Engineer: The starting design is a nanobody against a Mycobacterium serine/threonine protein kinase, possibly just one domain of it.

Target: MVDCDQNTNQGGPSRAVYGLFANADLLKKAFDDDVAAVQLLNCPGAGPSPDGWHHDSTPTVTAGSIACGTYKNHPNVIWTNDAKLLLCDAYGDPPALEDLHTWWTNYGG

Nanobody: QVQLQESGGGLVQPGGSLRLSCAASGSLSSLFSVGWYRQPPGKQREWVATITLFGRESYADSVKGRFAISRDNAKNTVYLQMNDLKPEDTAVYYCNAYSASSESWGQGTQVTVSS

Structure prediction before any mutation:
Amino acid sequence: MVDCDQNTNQGGPSRAVYGLFANADLLKKAFDDDVAAVQLLNCPGAGPSPDGWHHDSTPTVTAGSIACGTYKNHPNVIWTNDAKLLLCDAYGDPPALEDLHTWWTNYGG
Amino acid sequence: QVQLQESGGGLVQPGGSLRLSCAASGSLSSLFSVGWYRQPPGKQREWVATITLFGRESYADSVKGRFAISRDNAKNTVYLQMNDLKPEDTAVYYCNAYSASSESWGQGTQVTVSS
């Protein structure tokens, strides 16, 4: 079951894809491979990406990794949910990176 | 587990070109990523290039502009076109692929760039 394939009128991605992996090593390799094609930028309101992300309810427990940037000049947010072994890749324009990241904070993470 | 077989290595002069092939025993469409790595003499294996199921290509800085990765799903084969070869490109080249559940490596093909 995947919950990263969302499009909406509130800054949702133009395209989103996902992968479910058997273990953390494959998940990390897939995240790293996917991110390697991205021209990285800071996620809005944050430092350099990739970085860890946390659920609000467990702010000291890393829930996964997130990377923000552009791919072929389109905004791109890539993240993992480590507990679900899930990789998600959301692609924008529309929306711009700030709106795509806001969507992620409301619906992705 | 998919099996991988590299081919296309050989001896070439600096400035020359080679095309490596990585043939997969199963459908490429079941693989999230196929990559090329190389191990220069006496050094650790290093990443060269990757092509994902979605067609994203990425390259190590040392090969950008000279190497091109591509895939042919009908032939279940991934290619590495290597142009403007330099002595520092001398290495055993390995392909690597993985699905959601397993990862495989080929046995390697030797590329030697020497005048």
């Amino acid at each position: 079951m995947v919950d990263c394939d969302q499009n909406t009128n509130q800054g949702g991605p133009s395209r989103a894809v996902y992968g479910l992996f058997a273990n953390a090593d494959l998940l990390k390799k897939a995240f790293d491979d996917d991110v390697a094609a991205v021209q990285l930028l800071n996620c809005p309101g944050a430092g350099p990406s990739p970085d860890g992300w946390h659920h609000d309810s467990t702010p000291t427990v890393t829930a996964g990794s997130i990377a923000c940037g552009t791919y072929k000049n389109h905004p791109n947010v890539i993240w993992t949910n480590d507990a679900k072994l899930l990789l998600c890749d959301a692609y924008g324009d529309p929306p711009a990176l700030e709106d795509l990241h806001t969507w992620w904070t409301n619906y992705g993470g | 587990q998919v099996q991988l077989q590299e081919s296309g290595g050989g001896l070439v002069q600096p400035g020359g070109s080679l095309r490596l092939s990585c043939a997969a025993s199963g459908s490429l469409s079941s693989l999230f990523s196929v990559g090329w790595y190389r191990q220069p003499p006496g050094k650790q294996r290093e990443w060269v290039a990757t092509i994902t199921l979605f067609g994203r290509e990425s390259y190590a800085d040392s090969v950008k502009g000279r190497f091109a990765i591509s895939r042919d799903n009908a032939k279940n084969t991934v290619y590495l076109q290597m142009n403007d070869l330099k002595p520092e490109d001398t290495a055993v080249y390995y392909c690597n692929a993985y699905s959601a559940s397993s990862e495989s490596w080929g046995q390697g093909t030797q590329v030697t760039v020497s005048s």

How does it sit?

Analyst: All structures and binding outcomes here are computed, not measured. Numbering runs sequentially along each chain, with no antibody scheme. In CDR1, Phe32 rests on the target's Gly19 and Phe21, and Ser33 hydrogen-bonds to its Asp33. In CDR2, Arg56 forms salt bridges with target Asp34 and Asp89. In CDR3, Tyr98 lies along a target helix from Leu26 to Asp33, while Glu103 pairs with that helix's Lys29.

Engineer: Take F54W in CDR2. Is the mutant a stronger or weaker binder than its parent, the best design so far?

Analyst: Stronger, by prediction. Phe54 packs against the target's Val17; tryptophan keeps that contact and also reaches Asp34. The larger ring probably covers more surface. This mutant becomes the parent.

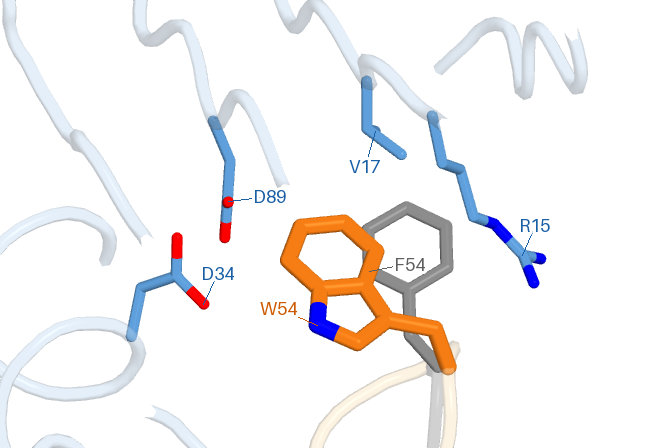
F54W near target Val17, Asp34 and Asp89, with the old side chain gray, the new one orange and target residues blue. Each close-up shows one of several predicted models, with close polar atoms joined by dashes; only those that persist from model to model count as bonds in the text.

Engineer: Would A100G in CDR3 be a gain or a loss?

Analyst: Neither is predicted. Position 100 hydrogen-bonds to target Ala22 backbone to backbone, which glycine does as well as alanine. The parent stays.

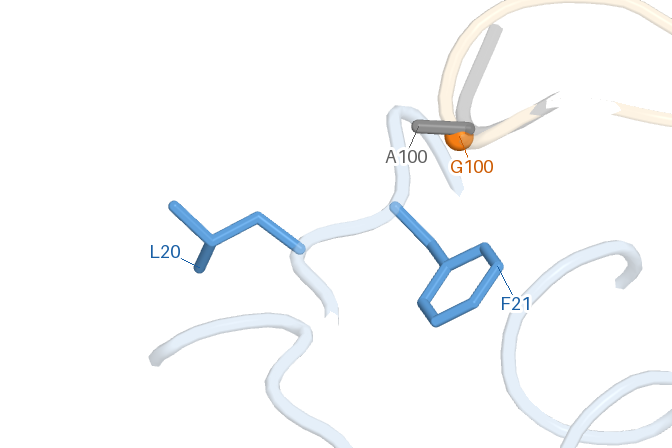
A100G beside target Leu20 and Phe21.

Engineer: If the parent acquires R56N, which way does binding move?

Analyst: Downward, in the prediction, and the mutant has no reliable pose. Besides its salt bridges, Arg56 hydrogen-bonds to target Asn76 and packs on Ala37 and Tyr71. Short, neutral asparagine presumably lacks the reach and charge for this acidic site. Arginine stays.

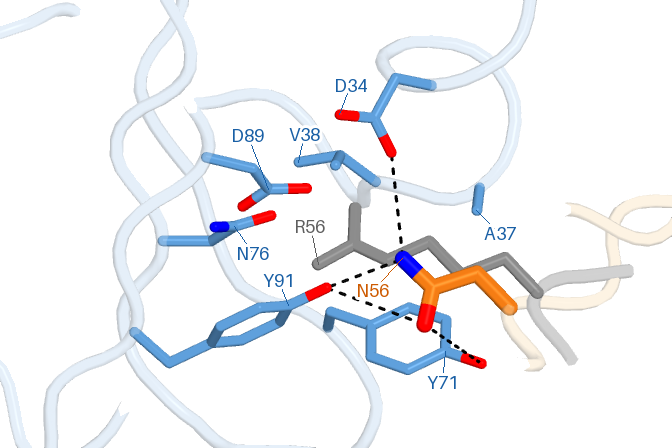
R56N among target Asp34, Tyr71, Asn76 and Asp89.

Engineer: Is L53V in CDR2 an improvement?

Analyst: Yes, a predicted improvement, and it is carried forward. Both side chains touch target Met1, so the local contacts don't explain it. Elsewhere, the binder's Ala100 now meets target Phe21, perhaps through a small shift in seating.

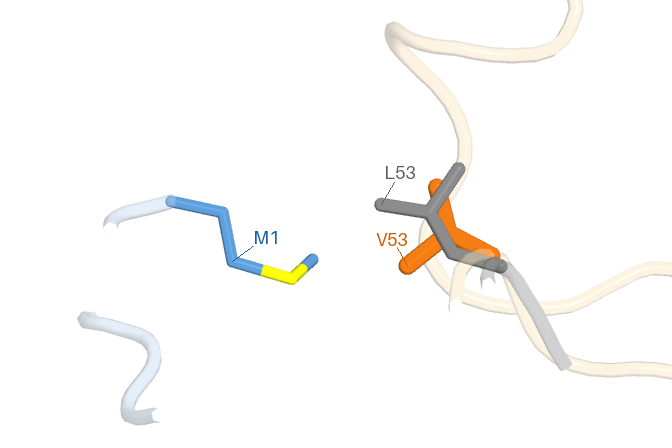
L53V next to target Met1.

Engineer: Would you keep or drop R56G+A100L+E103L?

Analyst: Drop it; predicted binding suffers. Gly56 gives up the salt bridges to target Asp34 and Asp89, making only a backbone hydrogen bond to Tyr71. Leu103 still touches target Lys29 but cannot pair with its charge. Leu100 adds packing on target Leu20. The lost charge pairs plausibly outweigh that, though the mutations aren't separated.

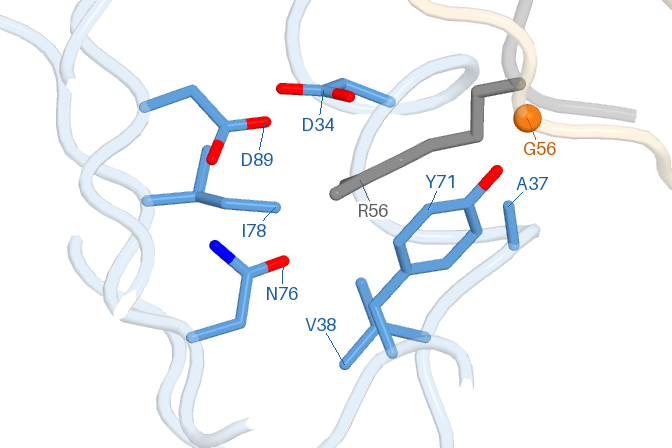
R56G with target Asp34, Tyr71, Asn76 and Asp89.

Engineer: Is the S99V mutant stronger or weaker?

Analyst: Weaker, as modelled, so serine stays. This CDR3 serine only grazes target Phe21 and Leu26, and valine only grazes Leu26. However, the binder's Glu103 loses its salt bridge to target Lys29, suggesting that position 99 matters through the shape of the loop.

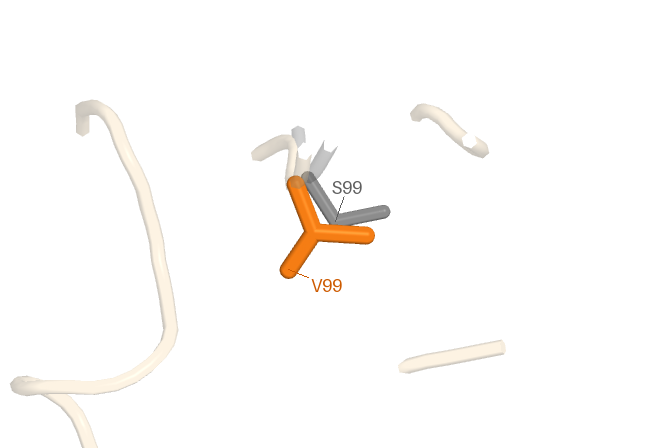
S99V, with no target residue near enough to be drawn.

Engineer: Is T52L+R56K a gain or a loss?

Analyst: A predicted gain, and the new parent. Thr52 hardly reaches target Asp33, whereas leucine packs against Asp34. Lysine, long and positive like arginine, preserves the bridges to Asp34 and Asp89 and the bond to Asn76. On the binder, Trp47 now touches target Ala36 and Glu57's backbone bonds to Tyr71, although Asn96 loses its bond to Lys29. Neither mutation can be credited alone.

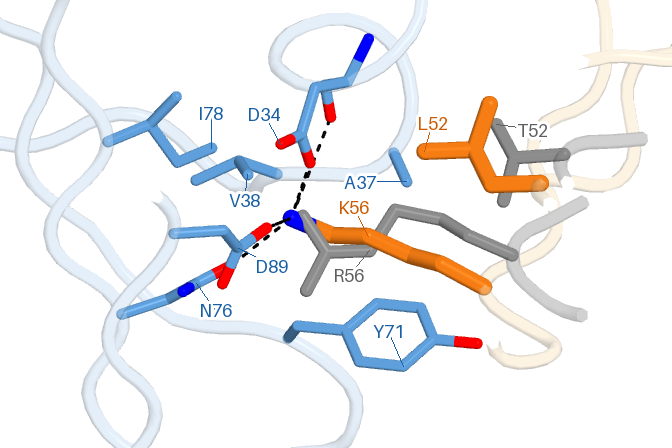
T52L and R56K near target Asp34, Tyr71, Asn76 and Asp89.

Engineer: Where would T50V+S58N+S99Q take binding?

Analyst: Sharply downward, the prediction says, so it is discarded. Val50 loses threonine's contact with target Asp33. Asn58 adds a hydrogen bond to the backbone of target Ala36, and Gln99 only brushes Leu26. Trp54 gains contacts, but the binder's Ser33, Trp47 and Tyr98 lose interactions with target Asp33, Ala36 and Ala30, respectively. The fit along the helix seems disturbed, with no single mutation clearly responsible.

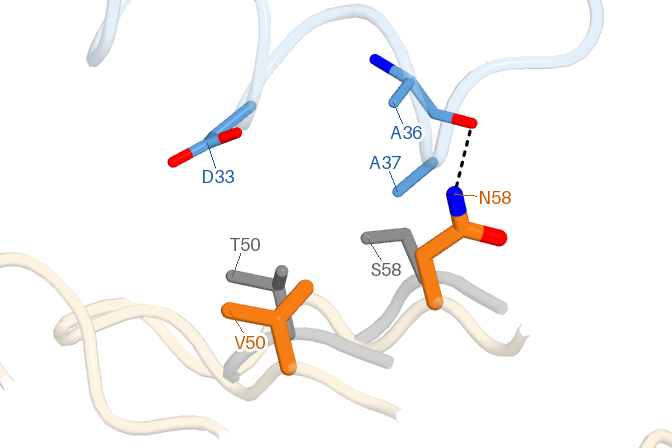
T50V and S58N beside target Asp33, Ala36 and Ala37.

Engineer: Does A100G improve on the current parent?

Analyst: No, it is computed to be on par, and alanine stays. The backbone bond to target Ala22 survives again. Tyr98 picks up target Phe21, while Lys56 loses its bond to the Asp34 backbone. Alanine's methyl group appears to contribute little.

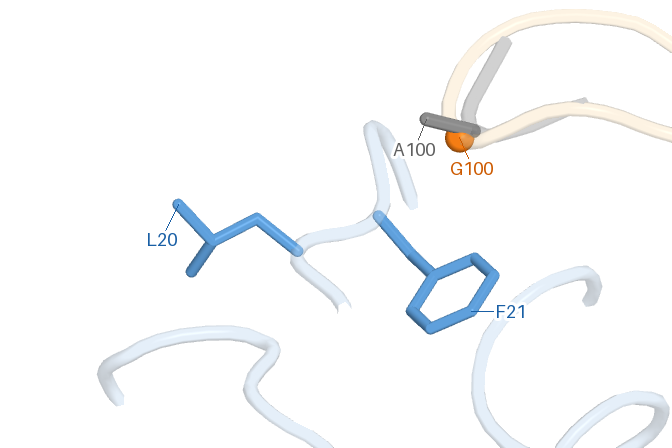
A100G alongside target Leu20 and Phe21.

Engineer: Keep or drop F32L+S99N?

Analyst: Drop it; binding is expected to weaken. In the parent, Phe32 spans target Met1, Phe21, Ala30 and Leu87, but leucine reaches only Met1 and Phe21. Asn99 remains at the margin, and Tyr98 loses its hydrogen bonds to the target helix's backbone. Leucine may underfill this hydrophobic patch, though the change at 99 could also contribute.

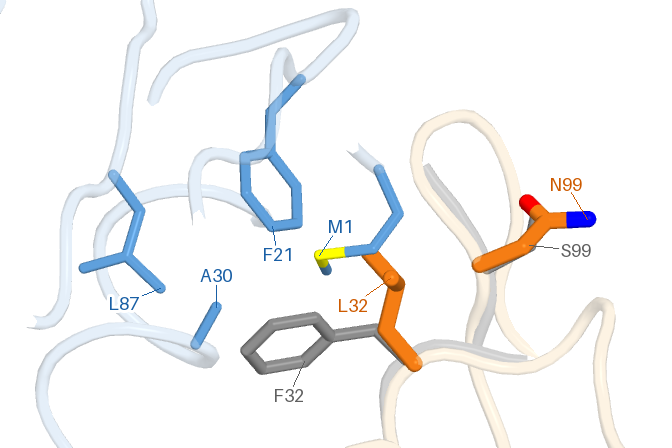
F32L and S99N, with target Met1, Phe21, Ala30 and Leu87.

Engineer: Does S101V in CDR3 make a stronger or weaker binder?

Analyst: Neither; predicted binding is equivalent. Serine skims target Ala22 and Leu26, and valine packs on Ala22, while Lys56 loses its bond to the target's Asp34 backbone. Extra contact at this edge seems to bring little, and the parent stands.

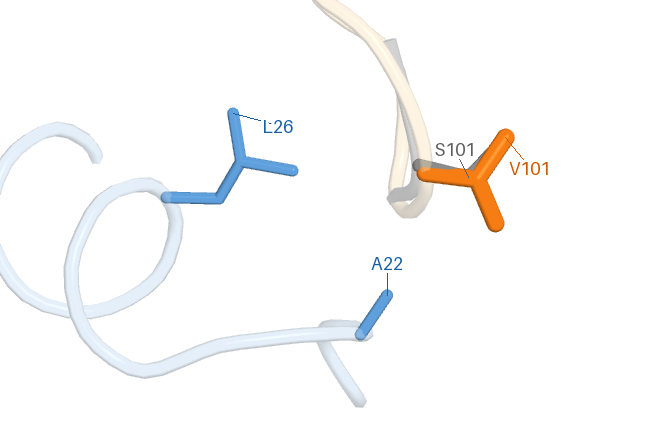
S101V near target Ala22 and Leu26.

Engineer: Would F32D be a gain or a loss?

Analyst: A large predicted loss, with no dependable pose, so Phe32 stays. Aspartate replaces the ring that covers target Phe21, Ala30 and Leu87 with a short, charged group. Burying that charge among nonpolar residues would cost it its water with no partner in return, a likely explanation.

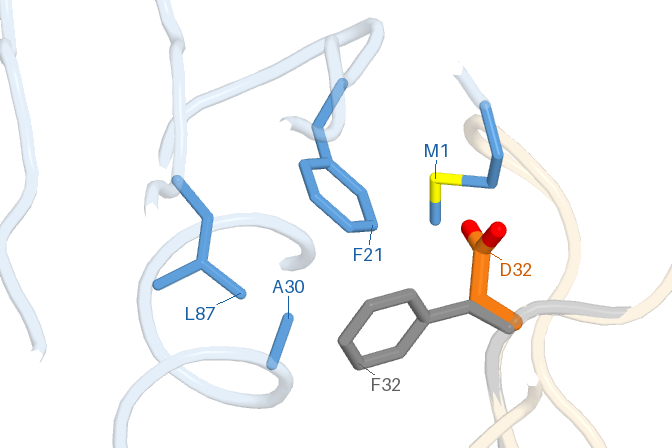
F32D, laid onto the parent's pose, among target Met1, Phe21, Ala30 and Leu87.

Engineer: With G55N+E57T+A100L, which way does binding go?

Analyst: Upward, by prediction, making this the parent. Asn55, like glycine, scarcely touches target Tyr71, and Thr57 retains glutamate's backbone bond to it. Leu100 keeps the Ala22 bond and adds packing on the target strand at Gly19, Leu20 and Phe21, while Lys56 and Tyr98 lose bonds to the target backbone. The new packing is a tempting explanation, but A100L is never tested alone and also appears in a weaker mutant. Removing glutamate's charge near an acidic surface might help too.

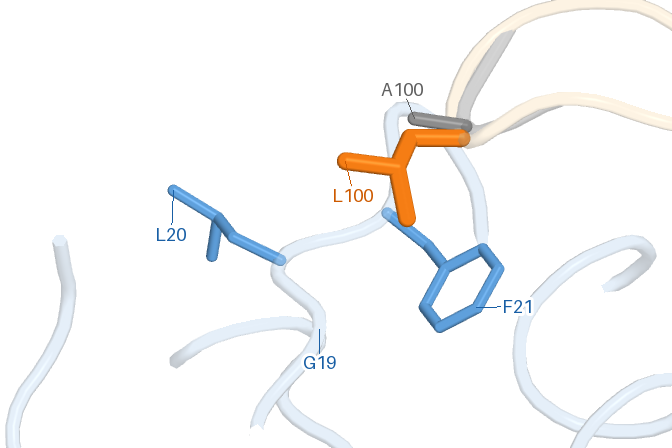
A100L against target Gly19, Leu20 and Phe21.

Engineer: Is S58T in CDR2 an improvement?

Analyst: No, a predicted step backward, so serine stays. Threonine keeps the packing on target Ala36 and Ala37 and adds a bond to the Ala36 backbone. Yet the binder's Ser33 loses target Asp33 and Trp47 loses Ala36, just as in the mutant containing S58N. A larger residue here may nudge the binder out of place.

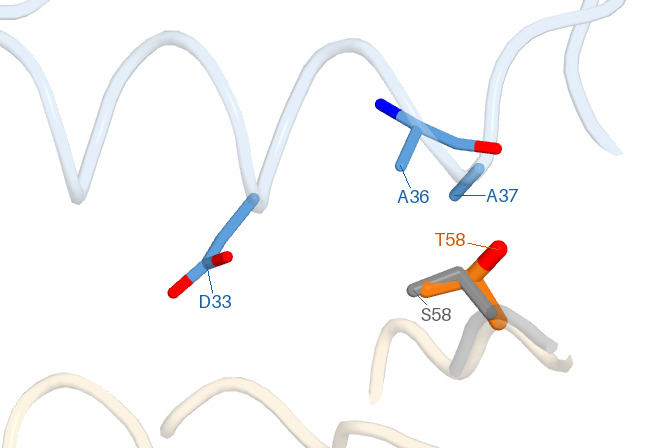
S58T by target Asp33, Ala36 and Ala37.

Engineer: Would you keep Y98R?

Analyst: Either way; predicted binding doesn't shift, and the parent stays. Tyrosine packs on target Phe21 and along the helix, hydrogen-bonding to Ala30 and Asp33. Arginine trades most of that for a salt bridge to Asp33, while bringing its positive charge close to Lys29. The binder's Tyr37 also loses its bond to that lysine. These effects seem to cancel.

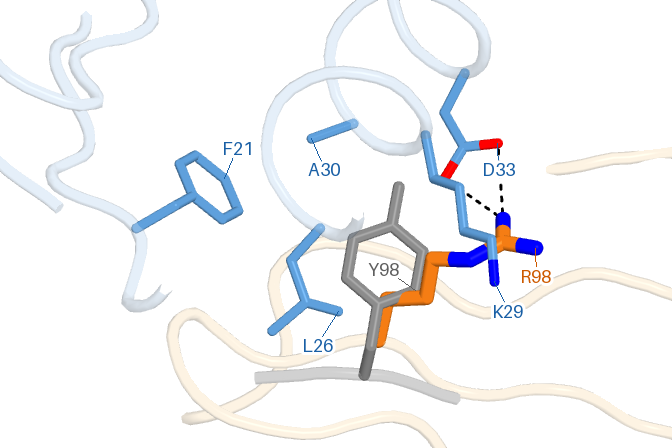
Y98R with target Phe21, Leu26, Lys29, Ala30 and Asp33.

Engineer: Is F32L+L52E+W54L stronger or weaker?

Analyst: Far weaker in the prediction, with no trustworthy pose, so it is set aside. In the parent, Phe32 covers the hydrophobic patch, Leu52 lies against target Asp34, and Trp54 touches Val17, Asp34 and Asp89. Both rings shrink to leucine, and glutamate would put a negative charge beside Asp34. Lost packing and repulsion are both plausible causes.

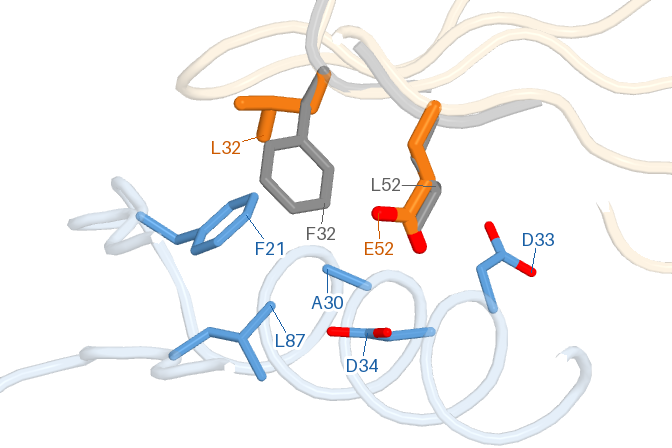
F32L and L52E, laid onto the parent's pose, near target Phe21, Ala30, Asp33, Asp34 and Leu87.

Engineer: Which design comes out best overall?

Analyst: The one carrying T52L+L53V+F54W+G55N+R56K+E57T+A100L. It is predicted to bind far better than the start, with a confidently modelled interface.

Its sequence: QVQLQESGGGLVQPGGSLRLSCAASGSLSSLFSVGWYRQPPGKQREWVATILVWNKTSYADSVKGRFAISRDNAKNTVYLQMNDLKPEDTAVYYCNAYSLSSESWGQGTQVTVSS

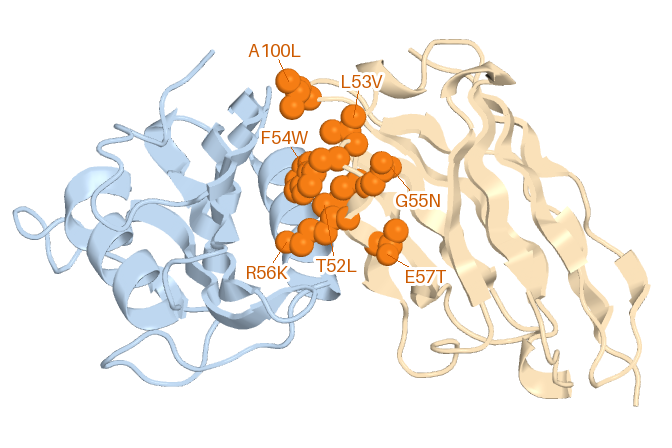
The final complex, with the target pale blue, the binder pale orange and side chains that differ from the start as orange spheres.

Engineer: So what does this target want from a binder?

Analyst: The predictions favor a long, positive side chain at binder position 56, lysine or arginine, for target Asp34 and Asp89. They favor phenylalanine at 32 over the Phe21, Ala30 and Leu87 patch, and tryptophan at 54 beside Val17. Valine is preferred to leucine at 53, and leucines at 52 and 100 add packing, though their support comes only from combinations. Along the target helix, the best design keeps Ser33 and Thr50 against Asp33, and Glu103 paired with Lys29. Position 98 accepts tyrosine or arginine, while 58 and 99 do best as small serines.

The predictions argue against a short, neutral residue at 56, a negative charge at 32 or probably 52, and extra bulk at 58 or 99. A new hydrogen bond can be a poor bargain when established contacts are lost with it.